# Mutating a nanobody against a bacterial carboxypeptidase regulatory-like domain-containing protein

Target sequence: MPAARNALLAAACLLPAFASAGEIYGRVTFAGASVGEGVEVVAACGARAYPPVKTDKTGGYHLVVDETGKCQLTISYQGETASMGIASYEDAAQADVVLEKKDGKLVARRR

Starting nanobody, numbered sequentially along the chain: QVQLVESGGGSVQPGGSLRLSCVVSGYTISSGAVGWFRQVPGKGLEWVSGILGSISLPYYADSVKGRFTISQDNAKNTVYLQMNSLKPEDTAMYYCAAGTYLDFRGPGFDYWGKGTQVTVSS

Computed backbone of the complex, before any changes:
Amino acid sequence: MPAARNALLAAACLLPAFASAGEIYGRVTFAGASVGEGVEVVAACGARAYPPVKTDKTGGYHLVVDETGKCQLTISYQGETASMGIASYEDAAQADVVLEKKDGKLVARRR
Amino acid sequence: QVQLVESGGGSVQPGGSLRLSCVVSGYTISSGAVGWFRQVPGKGLEWVSGILGSISLPYYADSVKGRFTISQDNAKNTVYLQMNSLKPEDTAMYYCAAGTYLDFRGPGFDYWGKGTQVTVSS
Repeated sequence: MPAARNALLAAACLLPAFASAGEIYGRVTFAGASVGEGVEVVAACGARAYPPVKTDKTGGYHLVVDETGKCQLTISYQGETASMGIASYEDAAQADVVLEKKDGKLVARRR
Repeated sequence: QVQLVESGGGSVQPGGSLRLSCVVSGYTISSGAVGWFRQVPGKGLEWVSGILGSISLPYYADSVKGRFTISQDNAKNTVYLQMNSLKPEDTAMYYCAAGTYLDFRGPGFDYWGKGTQVTVSS
């Protein structure tokens, strides 16, 4: 029963169809090749980190984020993680990700 | 039905270490998120650290990066917070929380522990 047990959002349930959701999608590659199926991708934005999604057979991913603004995208590849900044908009945003090793560390950048 | 029990708090000198435990029952930590928050009397709740349980992905507040480490033991359904290089400003009641999302502000967590006191003083 911590002090954070405040009832802040009593009125938010009245209009359920109408909150904007950001969509972020793209493909993940490593060394010029698709990472393939099963690579974990996470978006963390100002309010929260969202549940991970997995890449499909083409290395493609799709995230739904219930907020707009600055986010961090984290990719978990072969036991390592790499992050990059992205933005969530009301419309879908494409973010293709290039993973590479620099100085022995996995790094991510937007294509 | 869901219970979170923190332990491992206590008094320590500056520079010391403590390990907090959050034992969770009635909720599978590998399917959700667990966060640590702290509160000094008269101040608001401050996010400390969190972990996305399905891939063990940790997150840290800037004030604790490099000093604190969050981890999980799925077999014991327990989350740990290893606190090193403790400072007087780390003195607070520490709470763990569990839910589907890792909410950095707190309200999105469904379940809360009762807290464990950490006191850092000479």

All structures and outcomes here are computed predictions, not laboratory measurements.

## L52I

What happens when the nanobody's Leu52, in CDR2, becomes isoleucine?

Result: The mutation is expected to enhance affinity greatly, and this candidate becomes the template. Leu52 lies against target Val42 and Ala49, whereas Ile52 meets target Pro52. Nearby, the nanobody's Ser54 gains a hydrogen bond to target Glu40, and its Ile55 moves from target Pro52 to Ser76. Branching closer to the backbone may help the whole loop settle.

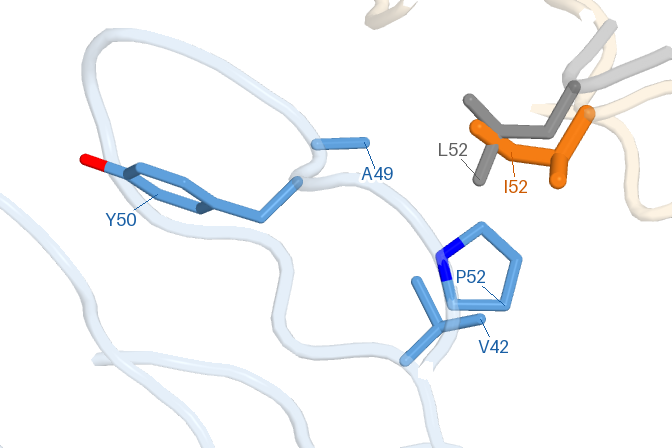
L52I is shown near target Val42, Ala49, Tyr50 and Pro52, with the old side chain gray, the new one orange and target residues blue. Dashes in these pictures mark polar contacts in a single prediction; the text counts only contacts that most of the models share.

## S54R/F104R/P107D

How does the template respond to arginines at 54 in CDR2 and 104 in CDR3, plus aspartate at 107?

Result: Predicted affinity is about the same, so the template stays. Arg54 turns the hydrogen bond with target Glu40 into a salt bridge. Arg104 keeps the backbone bond to target Ala47 and adds a hydrogen bond to the Gly46 backbone, but gives up phenylalanine's packing on Arg48 and Ala49. Asp107 only grazes target Arg48, while the nanobody's Asp103 forms a salt bridge with it. Gains and losses may cancel.

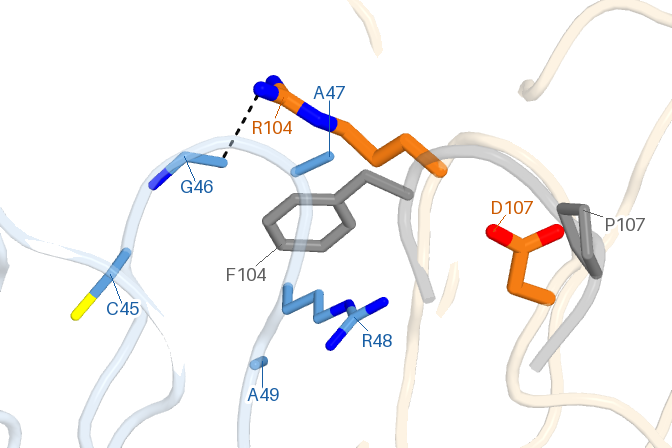
F104R and P107D are shown with target Cys45 through Ala49.

## F104R

What does arginine at 104 do alone?

Result: By the model, this candidate is far less likely to bind. Phe104 rests on target Ala47, Arg48 and Ala49, and with arginine there, no reliable binding arrangement emerges. Placing a positive charge near target Arg48 may be costly, and the accompanying mutations in the previous candidate apparently compensate.

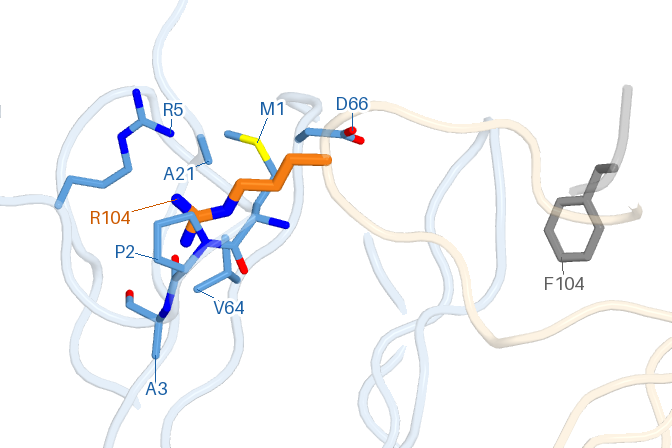
F104R is overlaid on the template's pose, with target residues including Met1, Pro2, Arg5 and Asp66.

## L57I/L102I/R105M

What follows from isoleucines at 57 in CDR2 and 102 in CDR3, together with methionine at 105?

Result: A large drop in affinity is expected. Ile57 still touches target Val42 and Thr74, and Ile102 retains the packing and backbone bond with target Ala49. Met105 removes a positive charge near target Arg48 but finds no steady partner. The contacts do not explain the loss, and no single mutation can be blamed.

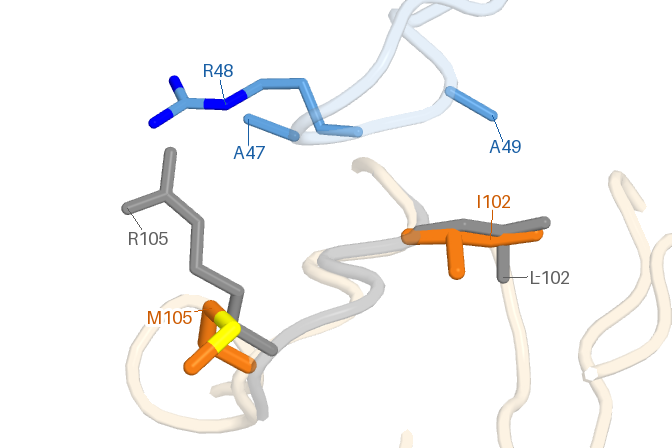
L102I and R105M are shown with target Ala47, Arg48 and Ala49.

## D103I

How does a hydrophobic isoleucine fare in place of Asp103 in CDR3?

Result: It is expected to reduce affinity sharply. Asp103 only brushes target Ala47 and Arg48, while Ile103 packs against Arg48 and the nanobody's Phe104 reaches target Ala44 and Cys45. However, CDR2 loses its hydrogen bond to target Glu40 and its contact with Ser76. The extra packing probably cannot repay that shift and the removal of a negative charge near an arginine.

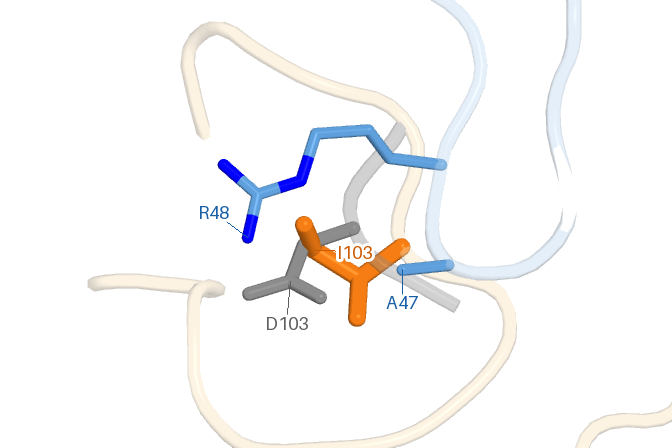
D103I is shown with target Ala47 and Arg48.

## S54E/Y101H/L102R

What if CDR2 takes glutamate at 54, while CDR3 takes histidine at 101 and arginine at 102?

Result: Binding becomes much less likely in the model, which cannot place the nanobody with confidence. In the template, Ser54 bonds to target Glu40, Tyr101 covers target Arg48, Tyr50 and Pro51, and Leu102 pairs with target Ala49. Glu54 could repel Glu40, and Arg102 brings charge to a nonpolar contact, but their effects cannot be separated from that of His101.

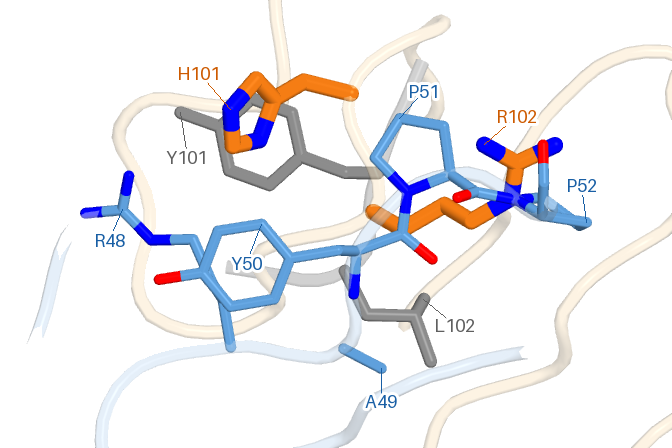
L102R and Y101H are overlaid on the template's pose, with target Arg48 through Pro52.

## Y59S

What is the effect of serine in place of Tyr59 in CDR2?

Result: Predicted affinity falls steeply. The tyrosine ring covers target Ala44 and Ala49, and the serine candidate has no dependable docked structure. Such small target side chains probably need a large partner to fill the space above them.

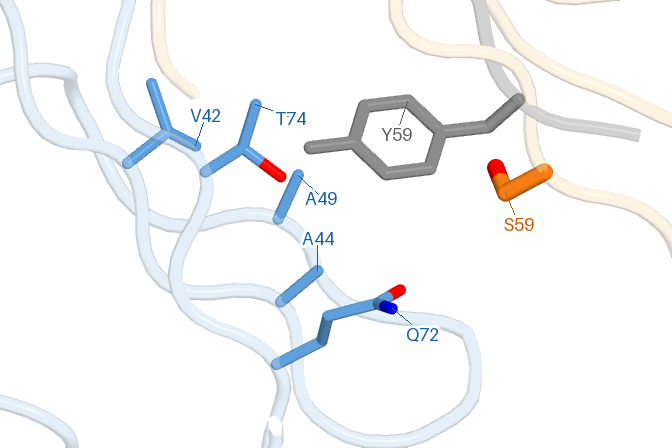
Y59S is shown with target Val42, Ala44, Ala49, Gln72 and Thr74.

## S54R

What does arginine at 54 contribute by itself?

Result: Little change in affinity is expected, and the template is retained. Where serine offers target Glu40 a hydrogen bond, arginine forms a salt bridge, and it also packs on target Pro52 and bonds to its backbone. Meanwhile, the nanobody's Ile55 leaves target Ser76. That loss, or the cost of ordering a flexible side chain, may offset the new contacts.

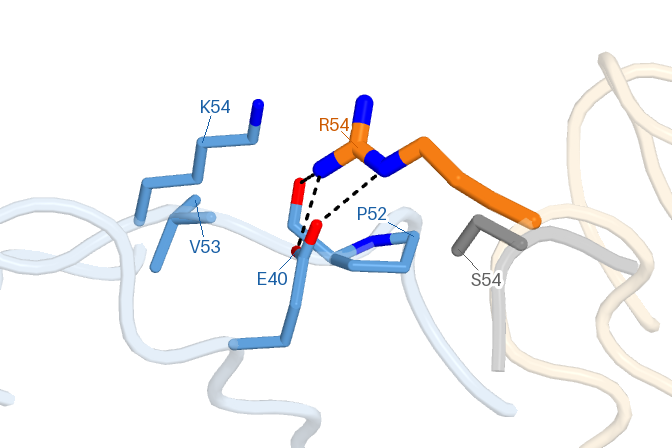
S54R is shown with target Glu40, Pro52, Val53 and Lys54.

## F104S

How does a small, polar serine compare with Phe104?

Result: The model makes this candidate far less likely to bind and finds no convincing pose. Serine could in principle keep the backbone bond to target Ala47, but it cannot match the ring's coverage of Ala47 through Ala49. This suggests that the side chain matters as well as the backbone.

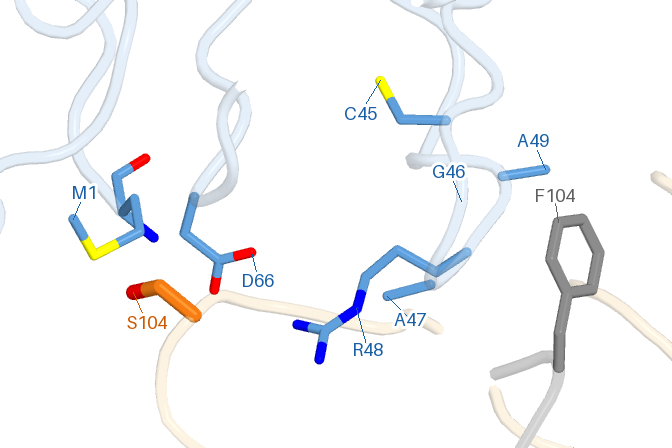
F104S is overlaid on the template's pose, with target residues including Cys45 through Ala49.

## F104W

And how does the larger ring of tryptophan compare?

Result: This mutation is expected to reduce affinity greatly. Trp104 preserves both the backbone bond to target Ala47 and the packing on Ala47 through Ala49, and the nanobody's Arg105 gains contact with Ala47. These contacts leave the decline unexplained, although the bulkier ring may fit less comfortably.

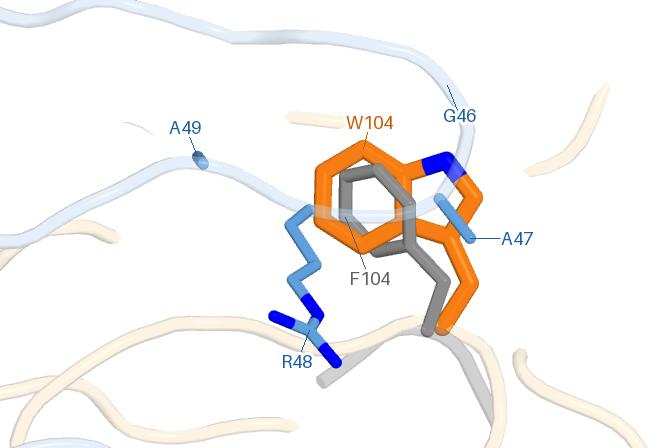
F104W is shown with target Gly46 through Ala49, the template overlaid on the new pose.

## Y59A

What happens with a nonpolar alanine at 59?

Result: Here the predicted chance of binding is much lower. Tyrosine's cover over target Ala44 and Ala49 is removed, and the model settles on no trustworthy complex. Since serine and alanine behave alike, the missing ring is a likelier cause than the polarity of its replacement.

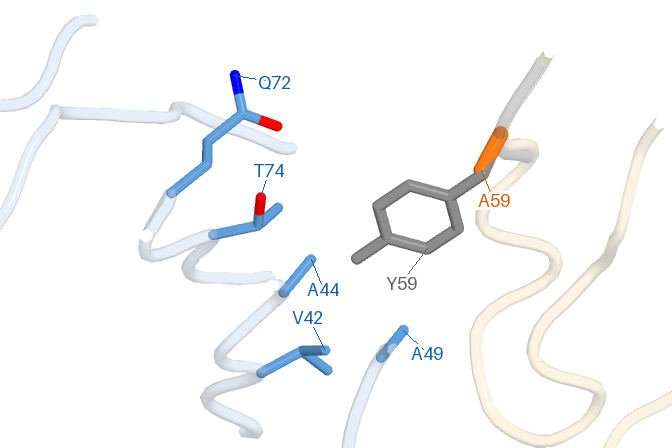
Y59A is overlaid on the template's pose, with target Val42, Ala44, Ala49, Gln72 and Thr74.

## F104Y

What does adding a hydroxyl to Phe104 do?

Result: Affinity is expected to be much weaker. Tyr104 holds on to target Ala47 but no longer packs on Arg48 or Ala49, and the nanobody's Tyr101 loses target Tyr50, though its Asp103 gains packing on Arg48. With every single replacement tried at 104 faring poorly, the site seems sensitive to phenylalanine's particular shape and nonpolar character.

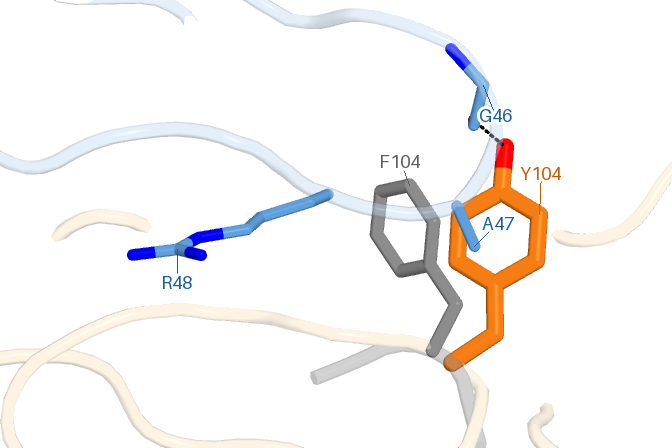
F104Y is shown with target Gly46, Ala47 and Arg48, the template overlaid on the new pose.

## S54R/Y101L/P107D

How do arginine at 54 and aspartate at 107 perform alongside leucine at 101?

Result: The combination is expected to enhance affinity, and it becomes the new template. Arg54 again engages target Glu40 and Pro52. Leu101 keeps tyrosine's contacts with target Arg48 and Tyr50 but not Pro51. Asp107, like the proline before it, has no steady partner. Elsewhere in CDR3, Asp103 gains packing and a salt bridge with target Arg48, Arg105 meets target Ala47, and Phe104 lets go of target Arg48 and Ala49.

S54R alone is about neutral, so the gain probably needs at least one of the CDR3 mutations, though neither is tested alone. The Asp103 salt bridge also appears with S54R/F104R/P107D, hinting that position 107 influences the loop indirectly.

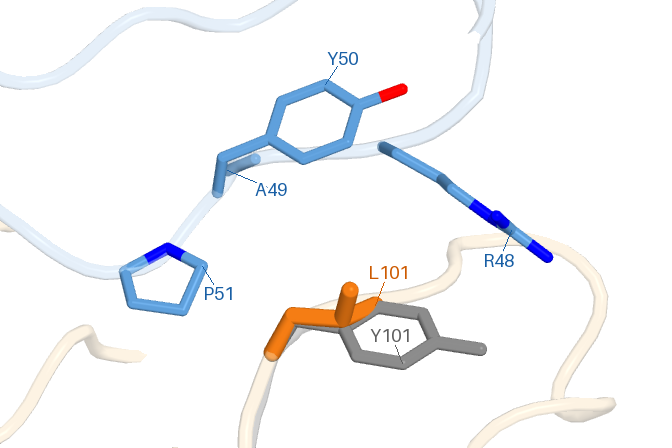
Y101L is shown with target Arg48 through Pro51, the previous template overlaid on the new pose.

## I55V/L102Y/F104Y

What comes of valine at 55 in CDR2 combined with tyrosines at 102 and 104?

Result: By the model, binding is far less likely, and no credible pose remains. The template uses Ile55 against target Glu40, while Leu102 and Phe104 pack and form backbone bonds with target Ala49 and Ala47, respectively. F104Y is unfavorable alone in the earlier template and may contribute, but the roles of the other mutations are unresolved.

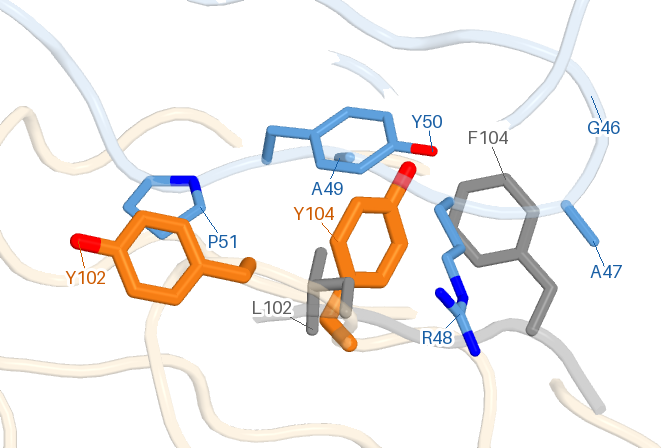
F104Y and L102Y are overlaid on the template's pose, with target Gly46 through Pro51.

## G106R

What happens when Gly106 in CDR3 becomes arginine?

Result: The mutation is expected to reduce affinity severely. Gly106 has no steady target contact, yet replacing it leaves the nanobody without a reliable placement, so lost contacts are not the explanation. Glycine may permit a backbone turn that arginine disfavors, or the added bulk and charge may disturb the loop.

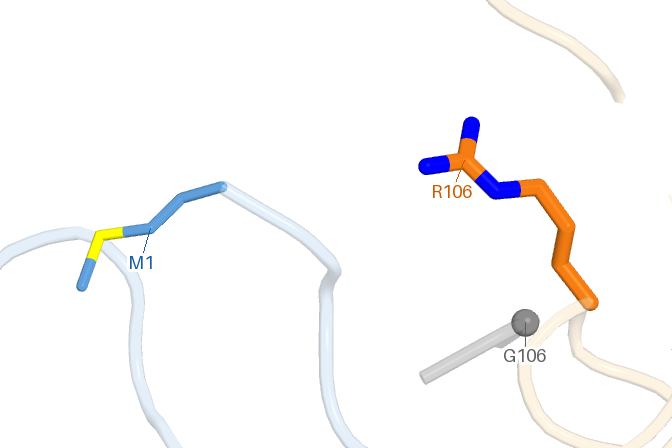
G106R is shown with target Met1.

## A33T/L101Y/D103S

How does the template respond to threonine at 33 in CDR1, tyrosine back at 101 and serine at 103?

Result: This candidate is less likely to bind in the model, and the template stands. Position 33 makes no steady target contact either way. Tyr101 regains target Pro51 and Phe104 regains target Arg48 and Ala49, while the nanobody's Ile52 loses Ala49. Ser103 only skims target Arg48, giving up the salt bridge. That loss is a plausible cause, consistent with D103I, but it is not isolated here.

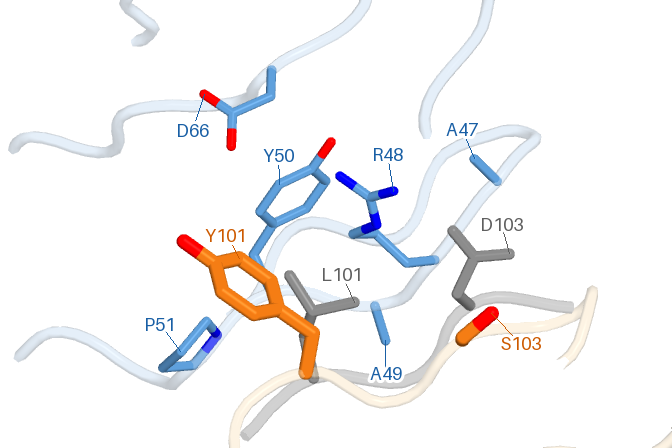
L101Y and D103S are shown with target Ala47 through Pro51 and Asp66.

## The resulting design

The best design carries L52I/S54R/Y101L/P107D. Its interface is confidently modelled, and it is expected to bind much more strongly than the starting nanobody.

Final sequence: QVQLVESGGGSVQPGGSLRLSCVVSGYTISSGAVGWFRQVPGKGLEWVSGIIGRISLPYYADSVKGRFTISQDNAKNTVYLQMNSLKPEDTAMYYCAAGTLLDFRGDGFDYWGKGTQVTVSS

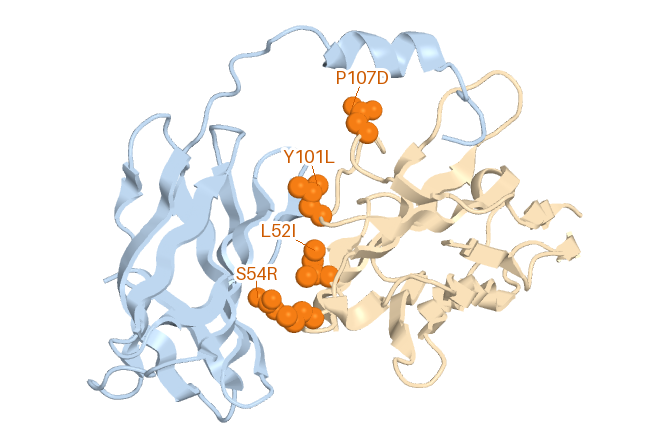
The whole final complex is shown with the target pale blue, the nanobody pale orange and the side chains that differ from the start as orange spheres.

## What this target wants from a binder

The predictions favor a CDR3 that runs along target residues 47 to 50, with Leu102 and Phe104 making backbone hydrogen bonds to target Ala49 and Ala47. Phenylalanine is the preferred side chain at 104. Target Arg48 is well served by hydrophobic packing from position 101 and an acidic residue at 103. In the final model, the nanobody's Arg105 also forms a salt bridge with target Glu67.

In CDR2, the predictions favor isoleucine at 52, against target Ala49 and Pro52, and a large ring at 59, over target Ala44 and Ala49. Leu57 supplies nonpolar contact with target Val42 and Thr74. Ile55 packs on target Glu40, while position 54 suits a hydrogen-bond donor for that glutamate, with serine and arginine about equal.

The models argue against shrinking Tyr59, replacing Phe104 on its own, removing the charge at 103 or putting arginine in place of Gly106. Extra contacts alone do not ensure better predicted binding, and even a residue that makes none may matter to the shape of its loop.